User: A phenylalanine sits among aliphatic side chains and serines at the binding site of this target, an anti-sigma factor antagonist from Rhodospirillales.

The target sequence is MDITESSVSGVKVAALKGRLDTATAPAAEGAILGMLEGGSKVVADLAEVHYVSSAGLRVLLKAAKQAKAGGGSFAVASPQAPVREVLEISGFDKILSIHATRDAAVAGLA

The starting minibinder, 79 residues long, is HITTEEAVDGFKGLAIDFFEAAENQTEANAEKLRRRLRRFDRMVAAVLAEGRYSRKIREIIEKFEKLRPFIEELLAQFN

Predicted complex (target, then binder):
Amino acid sequence: MDITESSVSGVKVAALKGRLDTATAPAAEGAILGMLEGGSKVVADLAEVHYVSSAGLRVLLKAAKQAKAGGGSFAVASPQAPVREVLEISGFDKILSIHATRDAAVAGLA
Amino acid sequence: HITTEEAVDGFKGLAIDFFEAAENQTEANAEKLRRRLRRFDRMVAAVLAEGRYSRKIREIIEKFEKLRPFIEELLAQFN
Repeated sequence: MDITESSVSGVKVAALKGRLDTATAPAAEGAILGMLEGGSKVVADLAEVHYVSSAGLRVLLKAAKQAKAGGGSFAVASPQAPVREVLEISGFDKILSIHATRDAAVAGLA
Repeated sequence: HITTEEAVDGFKGLAIDFFEAAENQTEANAEKLRRRLRRFDRMVAAVLAEGRYSRKIREIIEKFEKLRPFIEELLAQFN
């Protein structure tokens, strides 16, 4: 799992690459929750994420909850079709702000 | 035999129970999810054994099979 952090228009972007699973979820959680400190706006960009496990889904839920609690905001961008479908099927899209592209997610938070 | 409405409602209940167990990892939520999963498995098995079912029921079964690995993986974390 590679995690690249950047900033676009005052929005922090966590670009994830590879698998978001039980083995990689702790690192992704640490990075995303760390970026959310101080009430920041954060996008988790999933464009290059090929697999998300239940542990990975929980990372996204934790991020959304922490953002709400801390006065920040959190959005998910570019989930690949299998991942997007699971998010919709599970009802996680009721908690998560999900966008088709990174640009849309950044614009929604900016 | 099961109606389309019963299949839709059953799947919605399963998805809600999965979401609750993922959000709040308690043994009570895990048990509720286990019971719902087993009930839905039995329904799917019965539908497939009949060999005739609507397009909508087929779509629900396909969605269930995509969600199942996530449910099973989550329940394994409670053991």

How do they meet?

Advisor: All structures and outcomes here are computed, and none is measured. That phenylalanine, target Phe92, forms a hydrophobic patch with Leu57, Leu61, Val86, Ile89 and Ile95, bordered by polar residues such as Ser53, Ser54 and Arg58. The binder lays its first and third helices across it. Each variant is compared with the parent, the best design so far.

User: What does changing binder Gln77 to Arg do?

Advisor: The variant is inferior by the score. Gln77, on the third helix, hydrogen bonds to target Ser54 and Arg58. With arginine, the complex cannot be modelled reliably, so repulsion from Arg58 is only a possible cause.

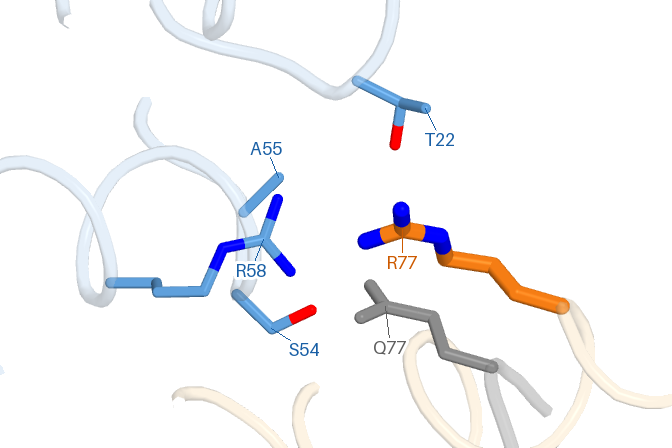
Binder Gln77 to Arg near target Ser54 and Arg58, with the old side chain gray, the new one orange and target residues blue. Dashes in these pictures mark polar contacts in a single prediction; the discussion ignores those that don't recur across predictions.

User: And binder Glu73 to Asp, on the same helix?

Advisor: Predicted binding is about the same, so the parent stays. Both acids hydrogen bond to the backbone and side chain of target Ser54, while packing shifts from Ser53 to Ser54. The shorter acid apparently still reaches.

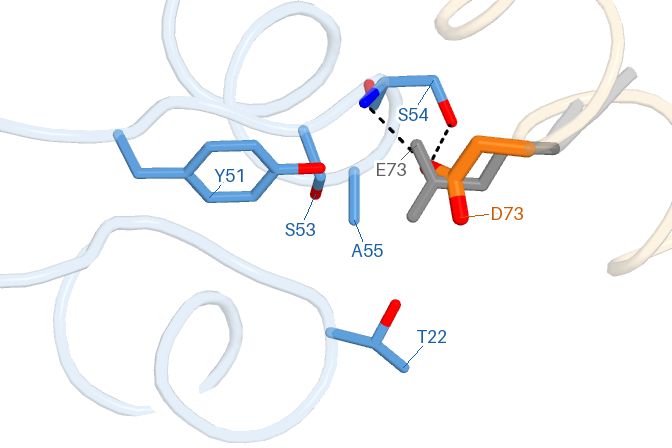
Binder Glu73 to Asp beside target Ser53 and Ser54.

User: What about binder Glu73 to Ala?

Advisor: This is computed to be strongly unfavorable. Alanine cannot make the carboxylate's hydrogen bonds to target Ser54, and no dependable binding geometry emerges, suggesting that those bonds anchor the helix.

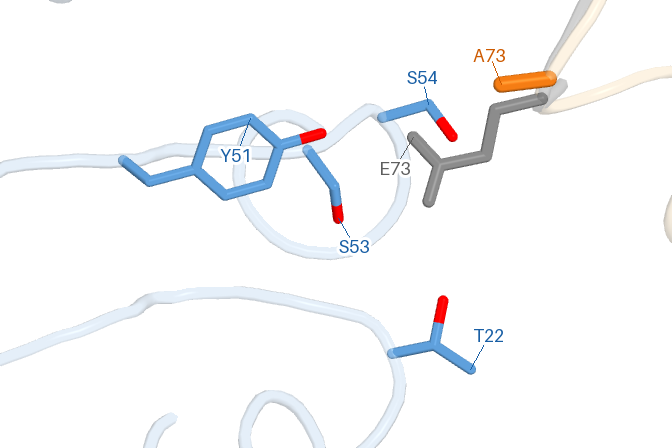
Binder Glu73 to Ala with target Tyr51, Ser53 and Ser54.

User: On the first helix, how does binder Phe18 to Met fare?

Advisor: It is predicted to bind more weakly. Phe18 rests against target Leu57, Ser90 and Phe92, whereas the variant's placement is uncertain. Methionine is hydrophobic too, but its flexible chain probably fills this space less well than a ring.

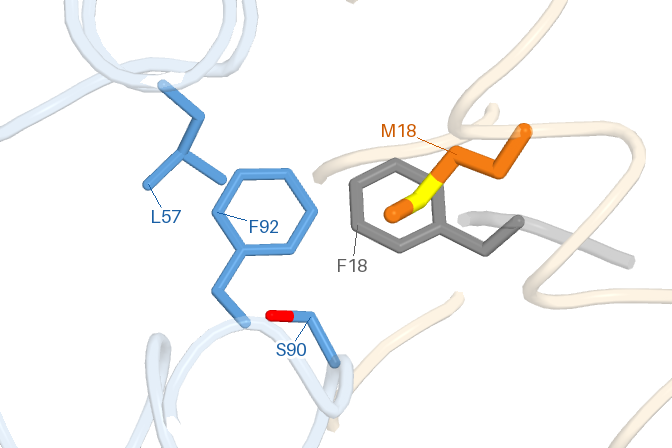
Binder Phe18 to Met among target Leu57, Ser90 and Phe92.

User: What happens with binder Phe70 to Thr?

Advisor: The result is far inferior by the score. From the third helix, Phe70 covers target Ser53, Leu57 and Val86. The variant has no trustworthy pose, and a small, polar threonine would likely leave that surface bare.

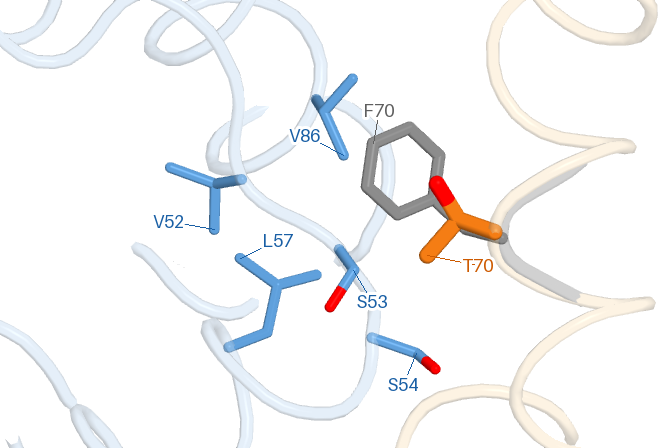
Binder Phe70 to Thr, laid onto the parent's pose, with target Ser53, Leu57 and Val86.

User: And binder Phe70 to Trp?

Advisor: This variant is predicted to bind more tightly and becomes the parent. Tryptophan keeps the contacts with target Ser53, Leu57 and Val86 and adds Val52 and Val83. Elsewhere, binder Ala15 now touches target Ser90, binder Leu67 leaves target Ile89, and binder Gln77 loses its hydrogen bond to target Arg58. The larger ring's coverage seems to outweigh those losses.

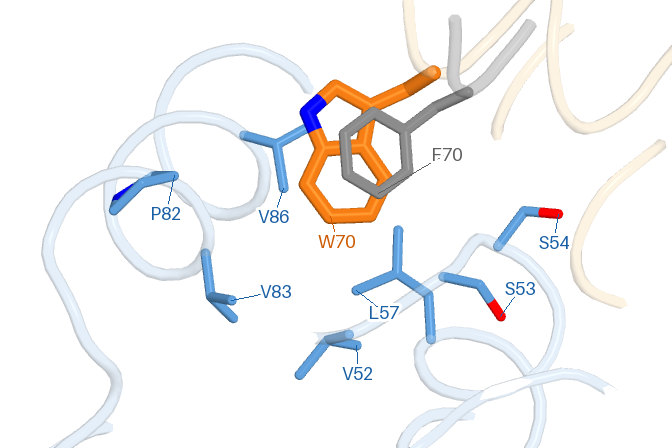
Binder Phe70 to Trp with target Val52, Leu57, Val83 and Val86.

User: With Trp70 in place, what does binder Glu73 to Asp do?

Advisor: Here it is computed to be unfavorable. Aspartate again keeps the hydrogen bonds to target Ser54 and trades packing on Ser53 for Ser54, and binder Leu74 adds a backbone hydrogen bond to that serine. These contacts do not explain why a previously neutral change now costs something.

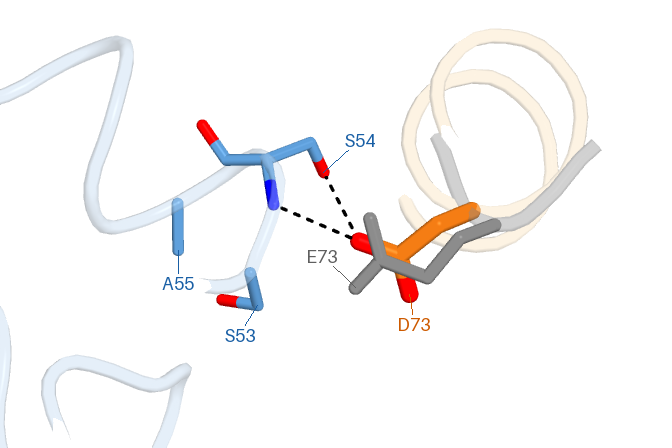
Binder Glu73 to Asp near target Ser53, Ser54 and Ala55.

User: And binder Glu73 to Ala in this parent?

Advisor: It is predicted to bind much more weakly. The group that bonds to target Ser54 is gone, and the binder's position is again unresolved. Trp70 evidently does not make up for the missing acid.

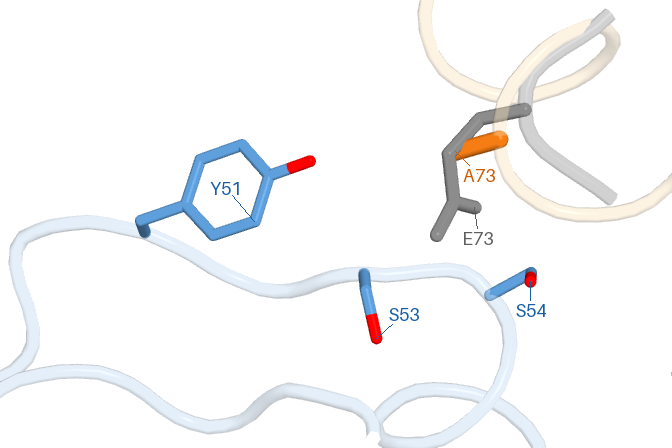
Binder Glu73 to Ala beside target Ser53 and Ser54.

User: What comes of binder Phe18 to Tyr?

Advisor: By the score, it is far inferior. In this parent Phe18 lies against target Leu57, and tyrosine yields no reliable complex. Its added hydroxyl may crowd the interface or be buried without a partner.

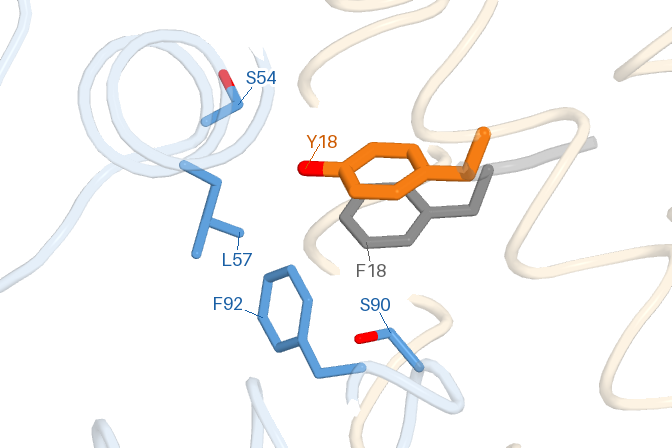
Binder Phe18 to Tyr with target Leu57, Ser90 and Phe92.

User: How about binder Ala15 to Thr, a turn earlier?

Advisor: The score is essentially unchanged, and alanine stays. Either residue touches target Ser90, so the extra bulk seems tolerated without finding a new partner.

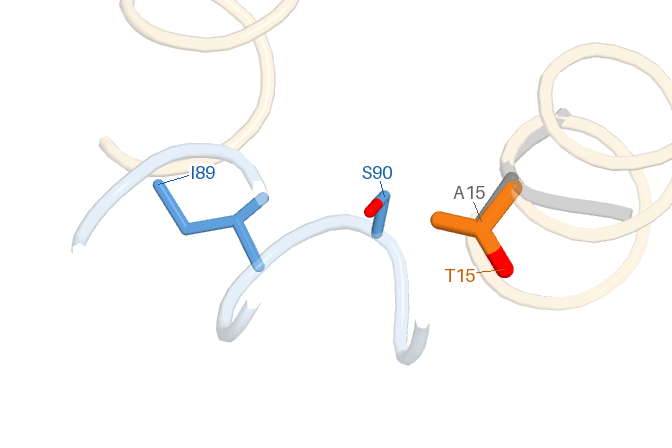
Binder Ala15 to Thr near target Ile89 and Ser90.

User: What does binder Lys63 to Arg give?

Advisor: That change is computed to be highly unfavorable. Lys63, on the third helix, leans on target Ile89, presumably through its methylene groups. Arginine keeps the charge, yet the variant cannot be placed with confidence. Its broad tip may fit poorly, though this contact hardly explains so large an effect.

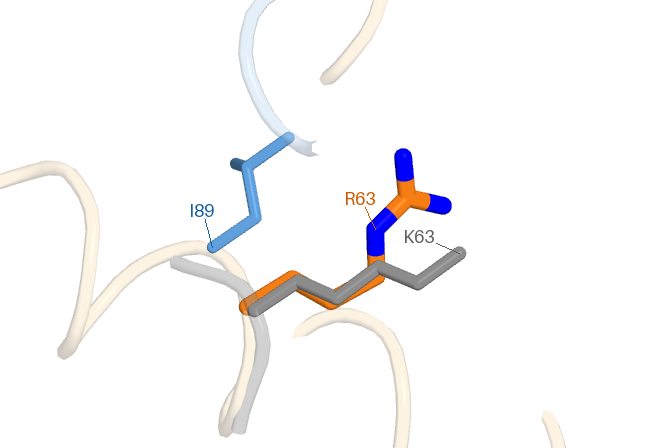
Binder Lys63 to Arg beside target Ile89.

User: And binder Trp70 to Ile?

Advisor: The variant is predicted to bind far more weakly. Tryptophan spans target Val52, Ser53, Leu57, Val83 and Val86, while isoleucine gives no settled arrangement. Hydrophobicity alone appears insufficient without a broad ring.

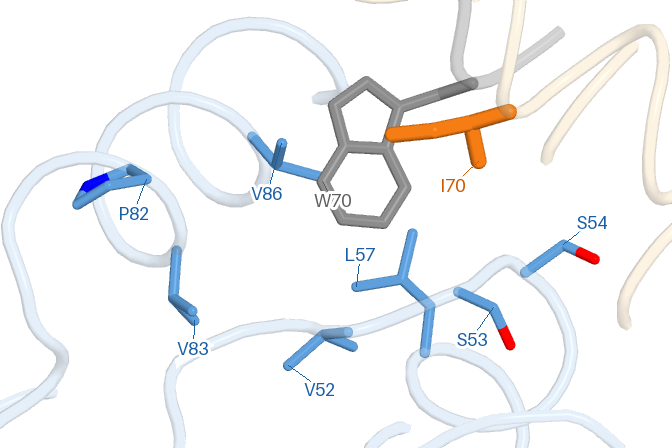
Binder Trp70 to Ile among target Val52, Leu57, Val83 and Val86.

User: What about binder Ala22 to Val, on the first helix?

Advisor: It is far superior by the score and is carried forward with Trp70 as the new parent. Alanine only grazes target Arg58 and Leu61, whereas valine packs against Leu57, Arg58 and Phe92, probably filling a gap. Binder Leu67 also regains target Ile89, while binder Ala15 loses target Ser90.

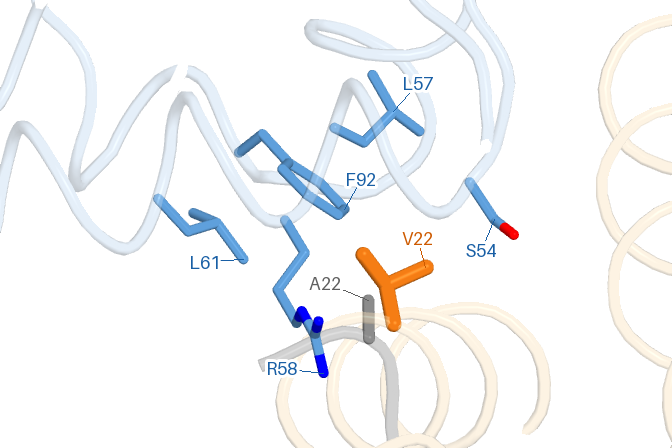
Binder Ala22 to Val with target Leu57, Arg58, Leu61 and Phe92.

User: How does binder Ala7 to Leu compare?

Advisor: Predicted binding stays level, and the change is not kept. Near the start of the first helix, neither residue makes lasting contact with the target, so the added hydrophobic surface likely has nothing to cover.

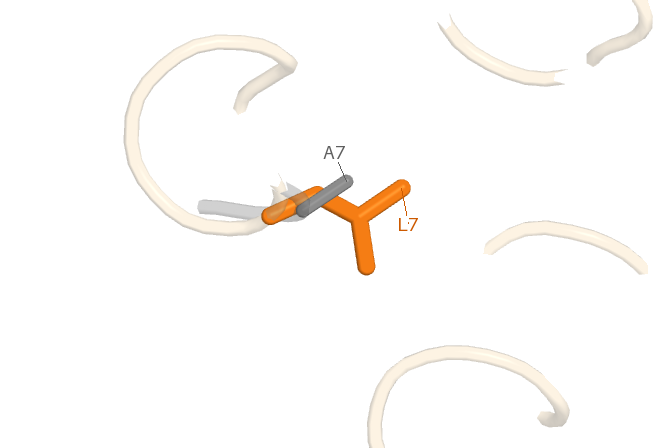
Binder Ala7 to Leu, with no target residue close enough to draw.

User: What does binder Gln77 to Arg do in this parent?

Advisor: It is computed to be neutral, so glutamine remains. Both residues hydrogen bond to target Ser54, and binder Gln25 gains contact with target Arg58. Unlike in the starting design, Gln77 has no bond to Arg58 to lose, which may be why the change is now tolerated.

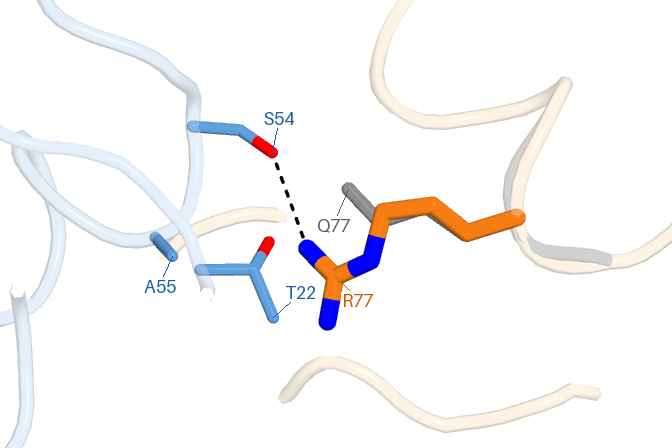
Binder Gln77 to Arg near target Thr22, Ser54 and Ala55.

User: And binder Phe18 to Ala?

Advisor: Much weaker binding is predicted. Phe18 now contacts target Leu57, Val86, Ser90 and Phe92. Alanine leaves the docking uncertain, plausibly because removing the ring hollows out the middle of the interface.

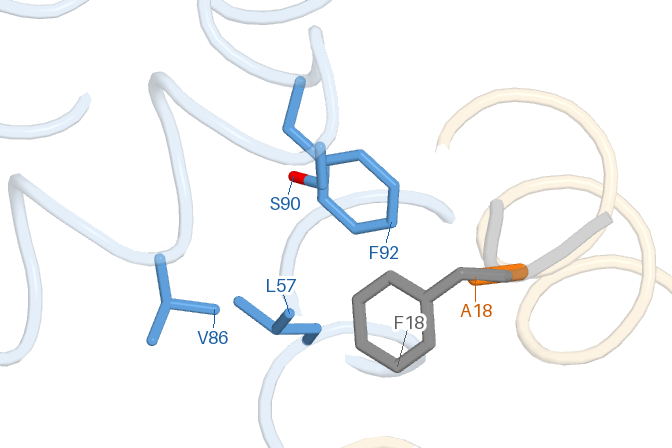
Binder Phe18 to Ala among target Leu57, Val86, Ser90 and Phe92.

User: What happens with binder Trp70 to Tyr?

Advisor: This variant is inferior by the score. Tyrosine keeps target Val86 but loses Val52, Ser53, Leu57 and Val83, and binder Phe18 also parts from target Val86. The smaller, more polar ring seems unable to cover the same surface.

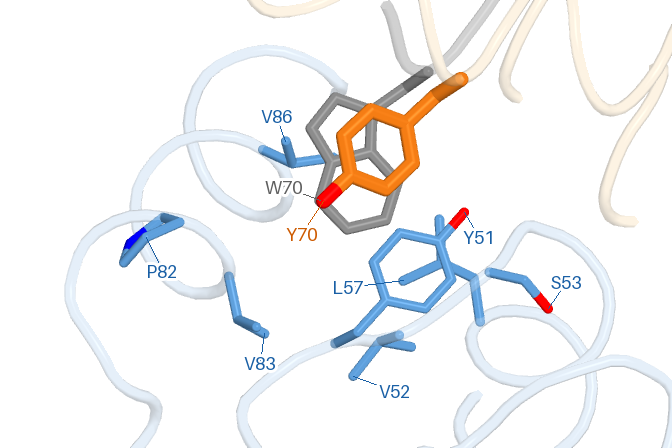
Binder Trp70 to Tyr with target Val52, Leu57, Val83 and Val86.

User: Which design is best overall?

Advisor: The binder carrying Phe70 to Trp and Ala22 to Val is far superior to the start by the score, and its interface is predicted with confidence.

Its sequence is HITTEEAVDGFKGLAIDFFEAVENQTEANAEKLRRRLRRFDRMVAAVLAEGRYSRKIREIIEKFEKLRPWIEELLAQFN

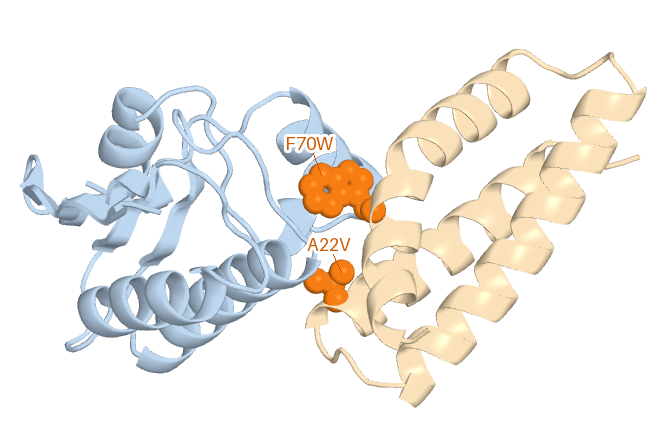
The final complex, with the target pale blue, the binder pale orange and the changed binder side chains, Val22 and Trp70, as orange spheres.

User: What does this target want from a binder?

Advisor: The predictions favor a closely fitted hydrophobic core around target Leu57, Val86 and Phe92. On the binder, that means a plain aromatic ring at Phe18, a compact branched side chain at Val22 and a large aromatic at Trp70. At the rim, they favor binder Glu73 bonding to target Ser54, and binder Lys63 against target Ile89. Binder Phe11 and Phe19 add packing, and binder Glu23 and Lys66 form salt bridges with target Lys65 and Glu85 respectively, though no variant tests them.

The predictions disfavor shrinking the binder's side chain at position 70, replacing Phe18 even with methionine or tyrosine, removing the acid at 73, and putting arginine at 63. Aspartate at 73 and arginine at 77 are neutral or unfavorable depending on the parent, and the larger residues tried at 7 and 15 bring no predicted gain.